Researcher: The target is aconitate hydratase from Bacillales, possibly a single domain of it: MIHCSDRQFVHELIVFELAIRTLKYDFSLLPTFKMHRFYAHMLEQFVESLRIEYAICKKLLAKKGIRLAQFVKVDAYFCDVRLVTAGEELTIRYANQALKIAVEELLFKKLKNESLFPKKHL

The starting binder is an antibody Fv: VH: QVELVQSGAEVKKPGESLKISCKGSGYTFTYRSIGWVRQAPGKGLEWMGIILPGNSNTRYSPSFQGQVTISADKSISTAYLQWSSLKASDTAMYYCATREDYDLELAYWGQGTLVTVSS VL: DIALTQPASVSGSPGQSITISCTGTSSDVGDYDDVSWYQQHPGKAPKLMIYDDSRRPSGVSNRFSGSKSGNTASLTISGLQAEDEADYYCSSLIFRELKYVFGGGTKLTVL

Structure prediction before any mutation:
Amino acid sequence: MIHCSDRQFVHELIVFELAIRTLKYDFSLLPTFKMHRFYAHMLEQFVESLRIEYAICKKLLAKKGIRLAQFVKVDAYFCDVRLVTAGEELTIRYANQALKIAVEELLFKKLKNESLFPKKHL
Amino acid sequence: QVELVQSGAEVKKPGESLKISCKGSGYTFTYRSIGWVRQAPGKGLEWMGIILPGNSNTRYSPSFQGQVTISADKSISTAYLQWSSLKASDTAMYYCATREDYDLELAYWGQGTLVTVSS
Amino acid sequence: DIALTQPASVSGSPGQSITISCTGTSSDVGDYDDVSWYQQHPGKAPKLMIYDDSRRPSGVSNRFSGSKSGNTASLTISGLQAEDEADYYCSSLIFRELKYVFGGGTKLTVL
Repeated sequence: MIHCSDRQFVHELIVFELAIRTLKYDFSLLPTFKMHRFYAHMLEQFVESLRIEYAICKKLLAKKGIRLAQFVKVDAYFCDVRLVTAGEELTIRYANQALKIAVEELLFKKLKNESLFPKKHL
Repeated sequence: QVELVQSGAEVKKPGESLKISCKGSGYTFTYRSIGWVRQAPGKGLEWMGIILPGNSNTRYSPSFQGQVTISADKSISTAYLQWSSLKASDTAMYYCATREDYDLELAYWGQGTLVTVSS
Repeated sequence: DIALTQPASVSGSPGQSITISCTGTSSDVGDYDDVSWYQQHPGKAPKLMIYDDSRRPSGVSNRFSGSKSGNTASLTISGLQAEDEADYYCSSLIFRELKYVFGGGTKLTVL
């Protein structure tokens, strides 16, 4: 089972992973837009800092024996996120819209005044 | 294949300015951080700082804060290490290094730039 | 302040196993810090040999192994060969701060 103090880190890892997947997909589409150089410039402002934060979060959870294994589409409204902890699988069900909103909020925070590096604590 | 190619050796006098370079290829330059590492003659490795070329944000080791400037020109995939006024104690080999996309360790290193500062 | 202590030198004969230690404070080698090991031959850039305490990058011989216990990390080289003669640096990655710290280095001599 995931300790309640670790649940926020798990949520953050899930949101980071989904954000990175979404940006990777969007990057693959950029050449089809007239203003592709502008869009690429906007995305490169935070993509590396996002990857760094993801890597740090992954390491923190790995120290607790928690690893993100897979996203599984359930239907148009839900997905299941599978985690491995203590040699067991755990599944957390997310509303797709809630994850989309969380990813959007993360990306907008990165555009405003987000620190390049993660906070020193939790 | 990720490759970092650094500028050639430099011989300078105390008080002179210097800017050395590190050009990245084989990857998207703006998607990976560049770190700088110093090695004084016969001494060990010292981490100096890091830049994210996509937004130019930097972080310095406390020992080097205010002593050097790390910068990048993403249009030519190049990071820089710069001194406004060199000291004899700046004599060292300087390496740039970068990491894999989703790892934090310094997996790829430039060949080094020897900087010699003597009167 | 953060410091990693390594022996100045170690030596061994071909075919033997040797171990290089790397000791720090609890914040340098603890649960929140990953240890890496770098090999440096004279005049060459460092090469990453071990990361995440014990993992090997692709292309690194399985003769190299890493471990960590408490505040001490260890690099073990089995089946010692002449080309293993080099300087070895441990590095602690304080990943919450994205801060890299290097040990003082250990000169390995193959007799």

Where do they meet?

Modeller: On a largely helical surface, where the target's E44, E48, R51 and K59 lie among hydrophobic residues. All structures and outcomes here are computed predictions, and none is measured. Binder residues carry VH or VL and are numbered sequentially along each chain; unprefixed residues are the target's.

Researcher: Should VL Y32D be avoided?

Modeller: Not necessarily; it is predicted to be neutral. This CDR-L1 tyrosine only grazes K63, and aspartate finds no lasting partner, so little seems at stake. The starting design remains the running best.

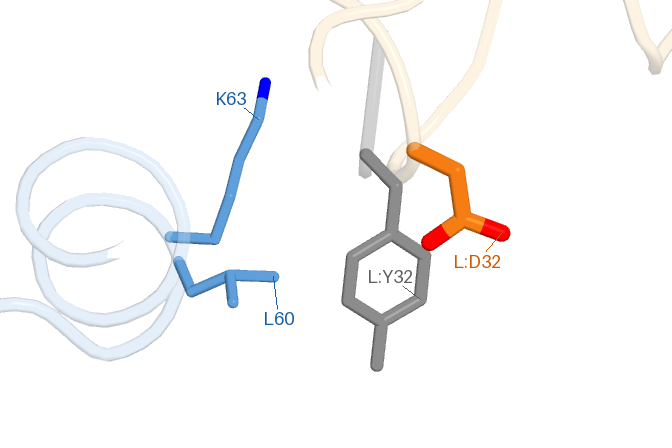
VL Y32D near L60 and K63, with the old side chain gray, the new one orange and target residues blue. Dashes in these pictures mark polar contacts in a single prediction; the text goes by what most predictions agree on, which may be fewer bonds.

Researcher: Would ordering VH N57Y with VH Y102F give me a better binder?

Modeller: No, a far worse one is predicted. VH N57 in CDR-H2 rests against L116, while VH Y102 in CDR-H3 lies against I20, R51 and Y54. The mutant cannot be placed reliably, so contacts cannot show which mutation is responsible. Neither is kept.

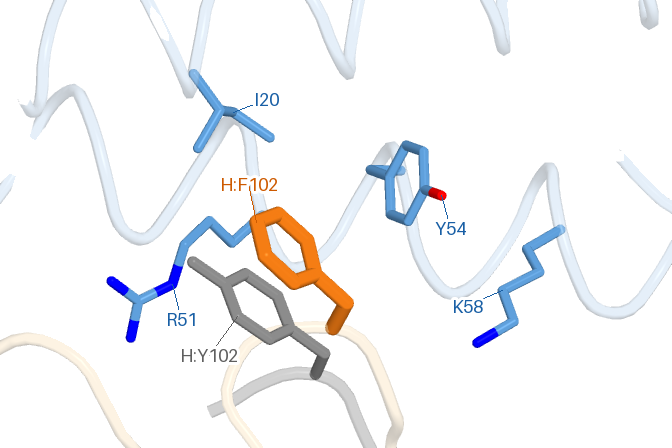
VH Y102F with the target's I20, R51, Y54 and K58.

Researcher: Is the VH Y31F mutant a weaker or stronger partner?

Modeller: Stronger, by prediction, and it becomes the running best. This CDR-H1 ring keeps its contacts with F27, V47 and R51, and its backbone hydrogen bond to R51, but leaves E44. Shedding the hydroxyl may suit this largely hydrophobic patch.

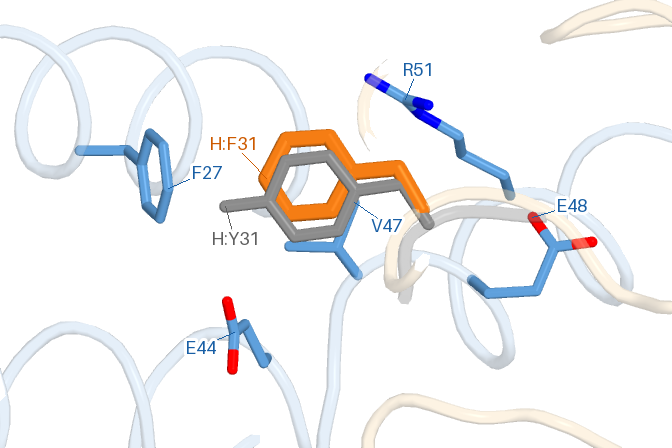
VH Y31F with the target's F27, E44, V47, E48 and R51.

Researcher: Are VH S33H and VH Y102W tolerated together without loss of affinity?

Modeller: No, predicted affinity falls sharply, and both are dropped. VH S33 in CDR-H1 hydrogen-bonds to E48, and VH Y102 touches I20 and Y54. Larger side chains might crowd either spot, but with no dependable pose that is a guess.

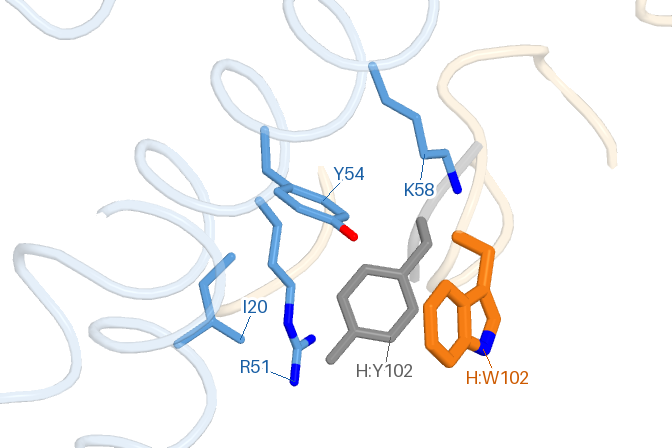
VH Y102W laid onto the earlier design's pose, with the target's I20, R51, Y54 and K58.

Researcher: Should VH L52N with VH R99E be avoided?

Modeller: No, the pair boosts predicted binding and joins the running best. In CDR-H2, leucine touches E48, S49 and I52, whereas asparagine keeps only E48. In CDR-H3, the charge reversal trades a salt bridge with E48 for one with R51. The pose shifts: VH F31 reaches L23 and K24, while VH S33 loses its hydrogen bonds to E48. The new polar pair may suit these charges better, though neither mutation can be credited alone.

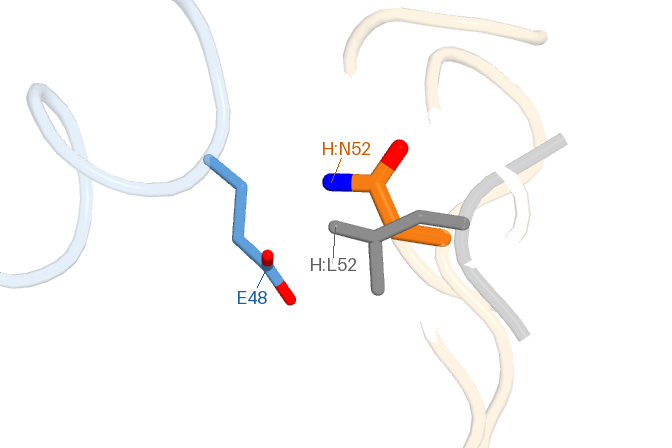
VH L52N beside the target's E48, with the old binder laid onto the new pose.

Researcher: Would ordering VH L104I improve on what I have now?

Modeller: No, it is modelled as a worse binder. This CDR-H3 leucine lies against R51, I52 and A55, but isoleucine reaches only A55. Branching nearer the backbone probably fits the helix less well, so leucine stays.

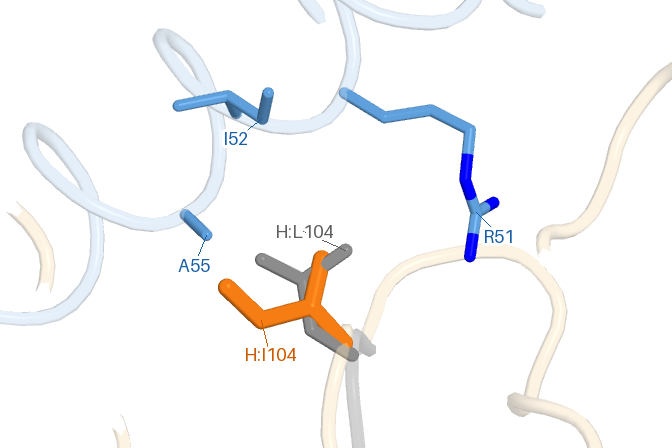
VH L104I with the target's R51, I52 and A55.

Researcher: Does VH F31Y make a weaker or stronger partner?

Modeller: Much weaker, the prediction suggests, so phenylalanine stays. It nestles among L23, K24, F27 and V47, while the tyrosine mutant has no reliable pose. Tyrosine does fit in the starting design, so perhaps the shifted pose leaves less room for its hydroxyl.

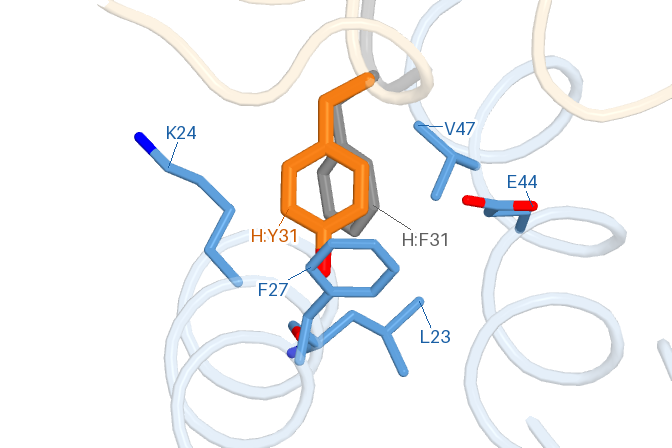
VH F31Y laid onto the earlier design's pose, with the target's L23, K24, F27, E44 and V47.

Researcher: Is VH D101P with VH D103E tolerated?

Modeller: No, much of the predicted affinity is lost, and neither is kept. In CDR-H3, VH D101 forms a salt bridge with K24 and VH D103 with K58, and both make backbone hydrogen bonds to R51. Proline could distort the loop, or the longer glutamate could fit poorly; the mutant's placement is too uncertain to tell.

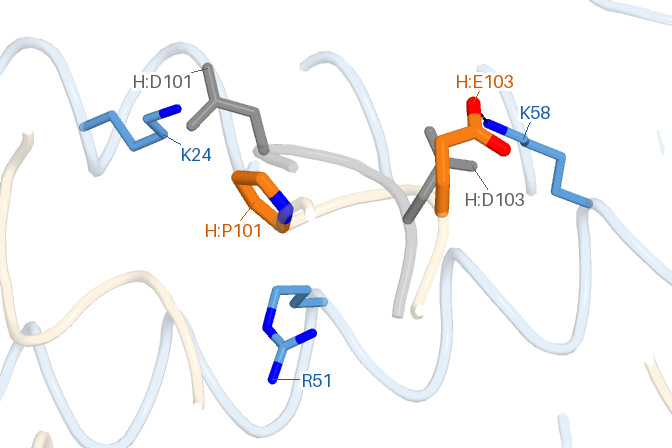
VH D101P and VH D103E with the target's K24, R51 and K58.

Researcher: Should I avoid VH Y102I with VL Y32L?

Modeller: Yes, computed binding drops steeply, so the running best stands. VH I102 keeps I20 and Y54 and adds E17, but loses the backbone hydrogen bond to K58. VL Y32 by now rests against L60 and K63, whereas leucine merely brushes K59. Losing either ring could be the cause.

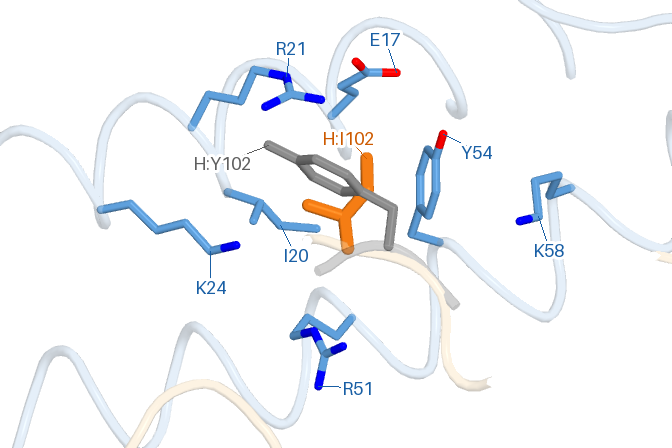
VH Y102I with target residues including E17, I20, Y54 and K58.

Researcher: Would ordering VH Y102F with VL Y32D give me a better binder?

Modeller: Yes, a better one is predicted, and it becomes the running best. VH F102 retains I20, Y54 and the backbone bond to K58, and adds E17 and R21. VL D32 swaps tyrosine's packing for a salt bridge with K63 and contact with L122. Either could help. Both appear in earlier mutants that bring no gain, so the surrounding sequence seems to matter.

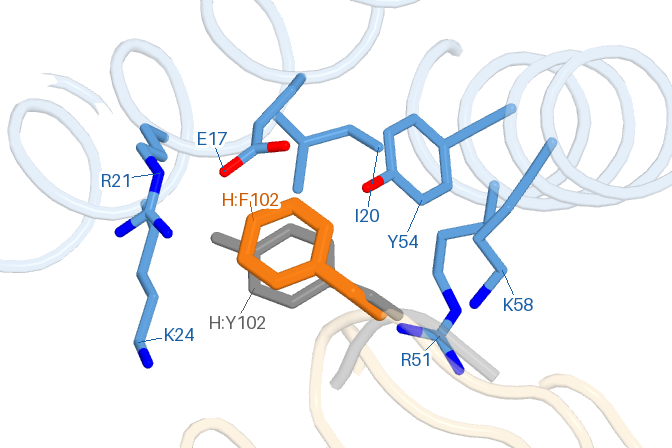
VH Y102F with target residues including E17, I20, R21, Y54 and K58.

Researcher: Is the VL S54D mutant weaker or stronger?

Modeller: Apparently neither, as modelled, and it is not kept. Neither side chain holds a contact at this CDR-L2 position. A salt bridge appears between nearby VL D52 and K58, without evident benefit.

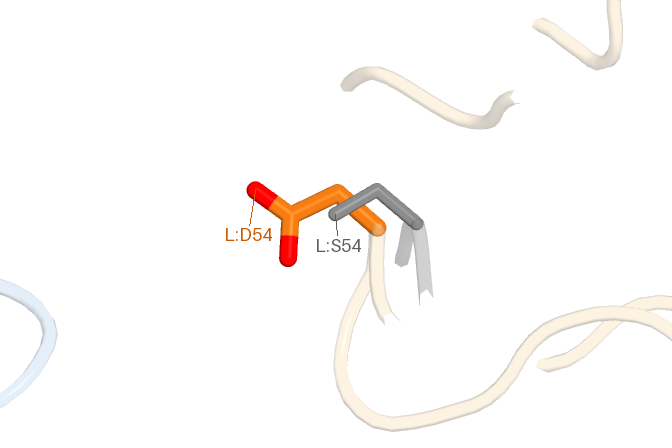
VL S54D, with no target residue close enough to be drawn.

Researcher: Are VH G54R and VH F102Q tolerated without loss of affinity?

Modeller: No, a large loss is predicted, and both are discarded. VH G54 in CDR-H2 makes a backbone hydrogen bond to Q45, where arginine may not fit. Glutamine removes the ring lying against I20 and Y54. No trustworthy pose emerges to separate these explanations.

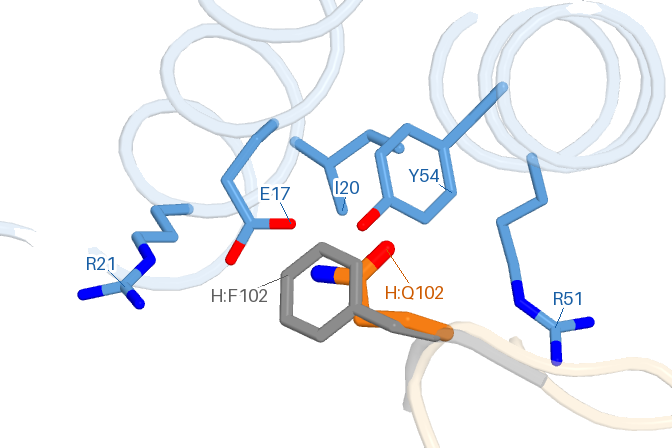
VH F102Q with the target's E17, I20, R21, R51 and Y54.

Researcher: Should VH D101Y with VL F95Y be avoided?

Modeller: Yes, predicted binding drops, so neither is carried forward. VH Y101 touches I20 and K24 and hydrogen-bonds to the I20 backbone, but gives up the K24 salt bridge. In CDR-L3, VL Y95 keeps A55, I56 and K59 but loses L122. The bridge from VL D32 to K63 also goes. Lost charge pairing may contribute, although VL D31 picks up K63.

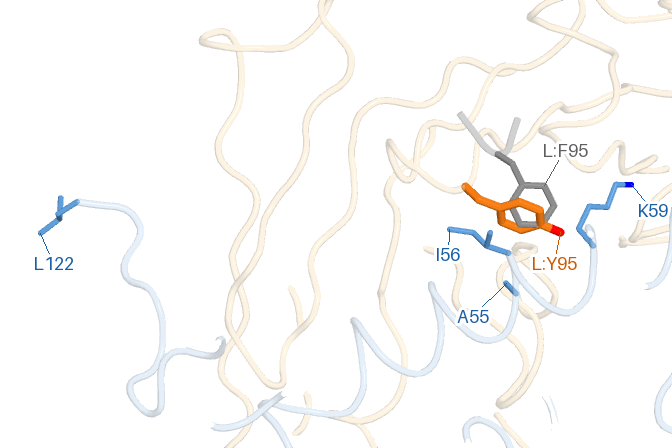
VL F95Y with the target's A55, I56, K59 and L122.

Researcher: Would ordering VH D103Y get me a better binder?

Modeller: Yes, by prediction, and it becomes the running best. Aspartate has a salt bridge with K58 and a backbone hydrogen bond to R51, while tyrosine only skims both residues. VL D52 takes over pairing with K58, but that bridge also appears in the neutral VL S54D mutant, so the contacts do not explain the gain.

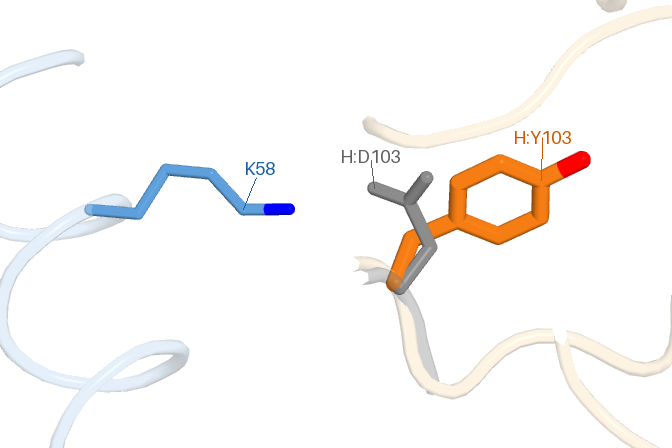
VH D103Y with the target's K58.

Researcher: Is VL D33E with VL D52S a weaker or stronger partner?

Modeller: Neither, it appears from the prediction, so the running best is unchanged. In CDR-L1, VL E33 preserves the backbone hydrogen bond to K59, while VL S52 in CDR-L2 loses the K58 salt bridge. VL D32 also loses its bridge to K63. New backbone bonds from VL D28 and VL G30 to K63 may compensate.

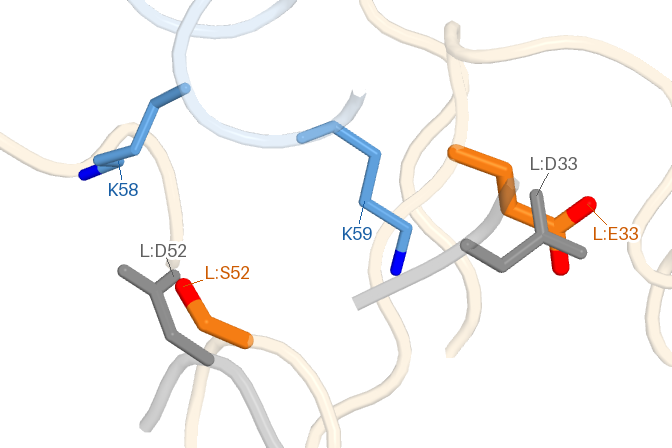
VL D33E and VL D52S with the target's K58 and K59.

Researcher: Which design is best overall?

Modeller: The one carrying VH Y31F, VH L52N, VH R99E, VH Y102F, VH D103Y and VL Y32D. It has a confidently modelled interface and is predicted to bind far better than the start: VH: QVELVQSGAEVKKPGESLKISCKGSGYTFTFRSIGWVRQAPGKGLEWMGIINPGNSNTRYSPSFQGQVTISADKSISTAYLQWSSLKASDTAMYYCATEEDFYLELAYWGQGTLVTVSS VL: DIALTQPASVSGSPGQSITISCTGTSSDVGDDDDVSWYQQHPGKAPKLMIYDDSRRPSGVSNRFSGSKSGNTASLTISGLQAEDEADYYCSSLIFRELKYVFGGGTKLTVL

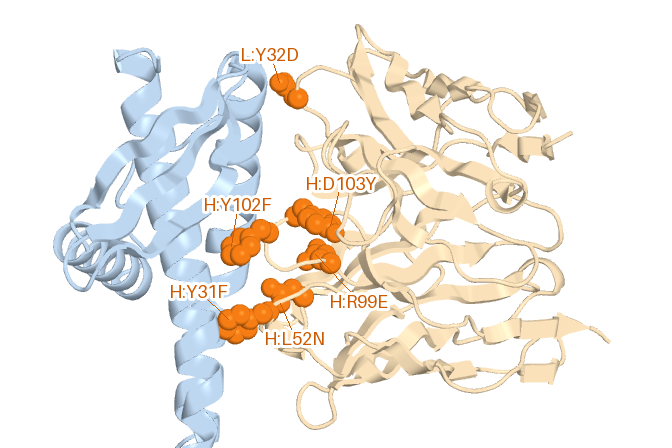
The final complex, with the target pale blue, the binder pale orange and side chains that differ from the start as orange spheres.

Researcher: What does this target want from a binder?

Modeller: The predictions favor hydrophobic anchors: phenylalanine at VH 31 against L23, F27 and V47, phenylalanine at VH 102 against I20 and Y54, and leucine at VH 104 against R51 and A55. VL F95 adds packing on A55 and I56. Tyrosine is favored at VH 103, for unclear reasons.

Around these, they favor complementary polar groups. VH N52 and VH R59 meet E48, VH E99 pairs with R51, VH D101 with K24, and VL aspartates face K58, K59 and K63.

They argue against tyrosine at VH 31 and isoleucine at VH 104. Mutants that replace VH D101, enlarge VH S33 or VH G54, or put isoleucine, glutamine or tryptophan at VH 102 are also predicted to bind worse. Each of those carries a second mutation, so the individual warnings are less certain.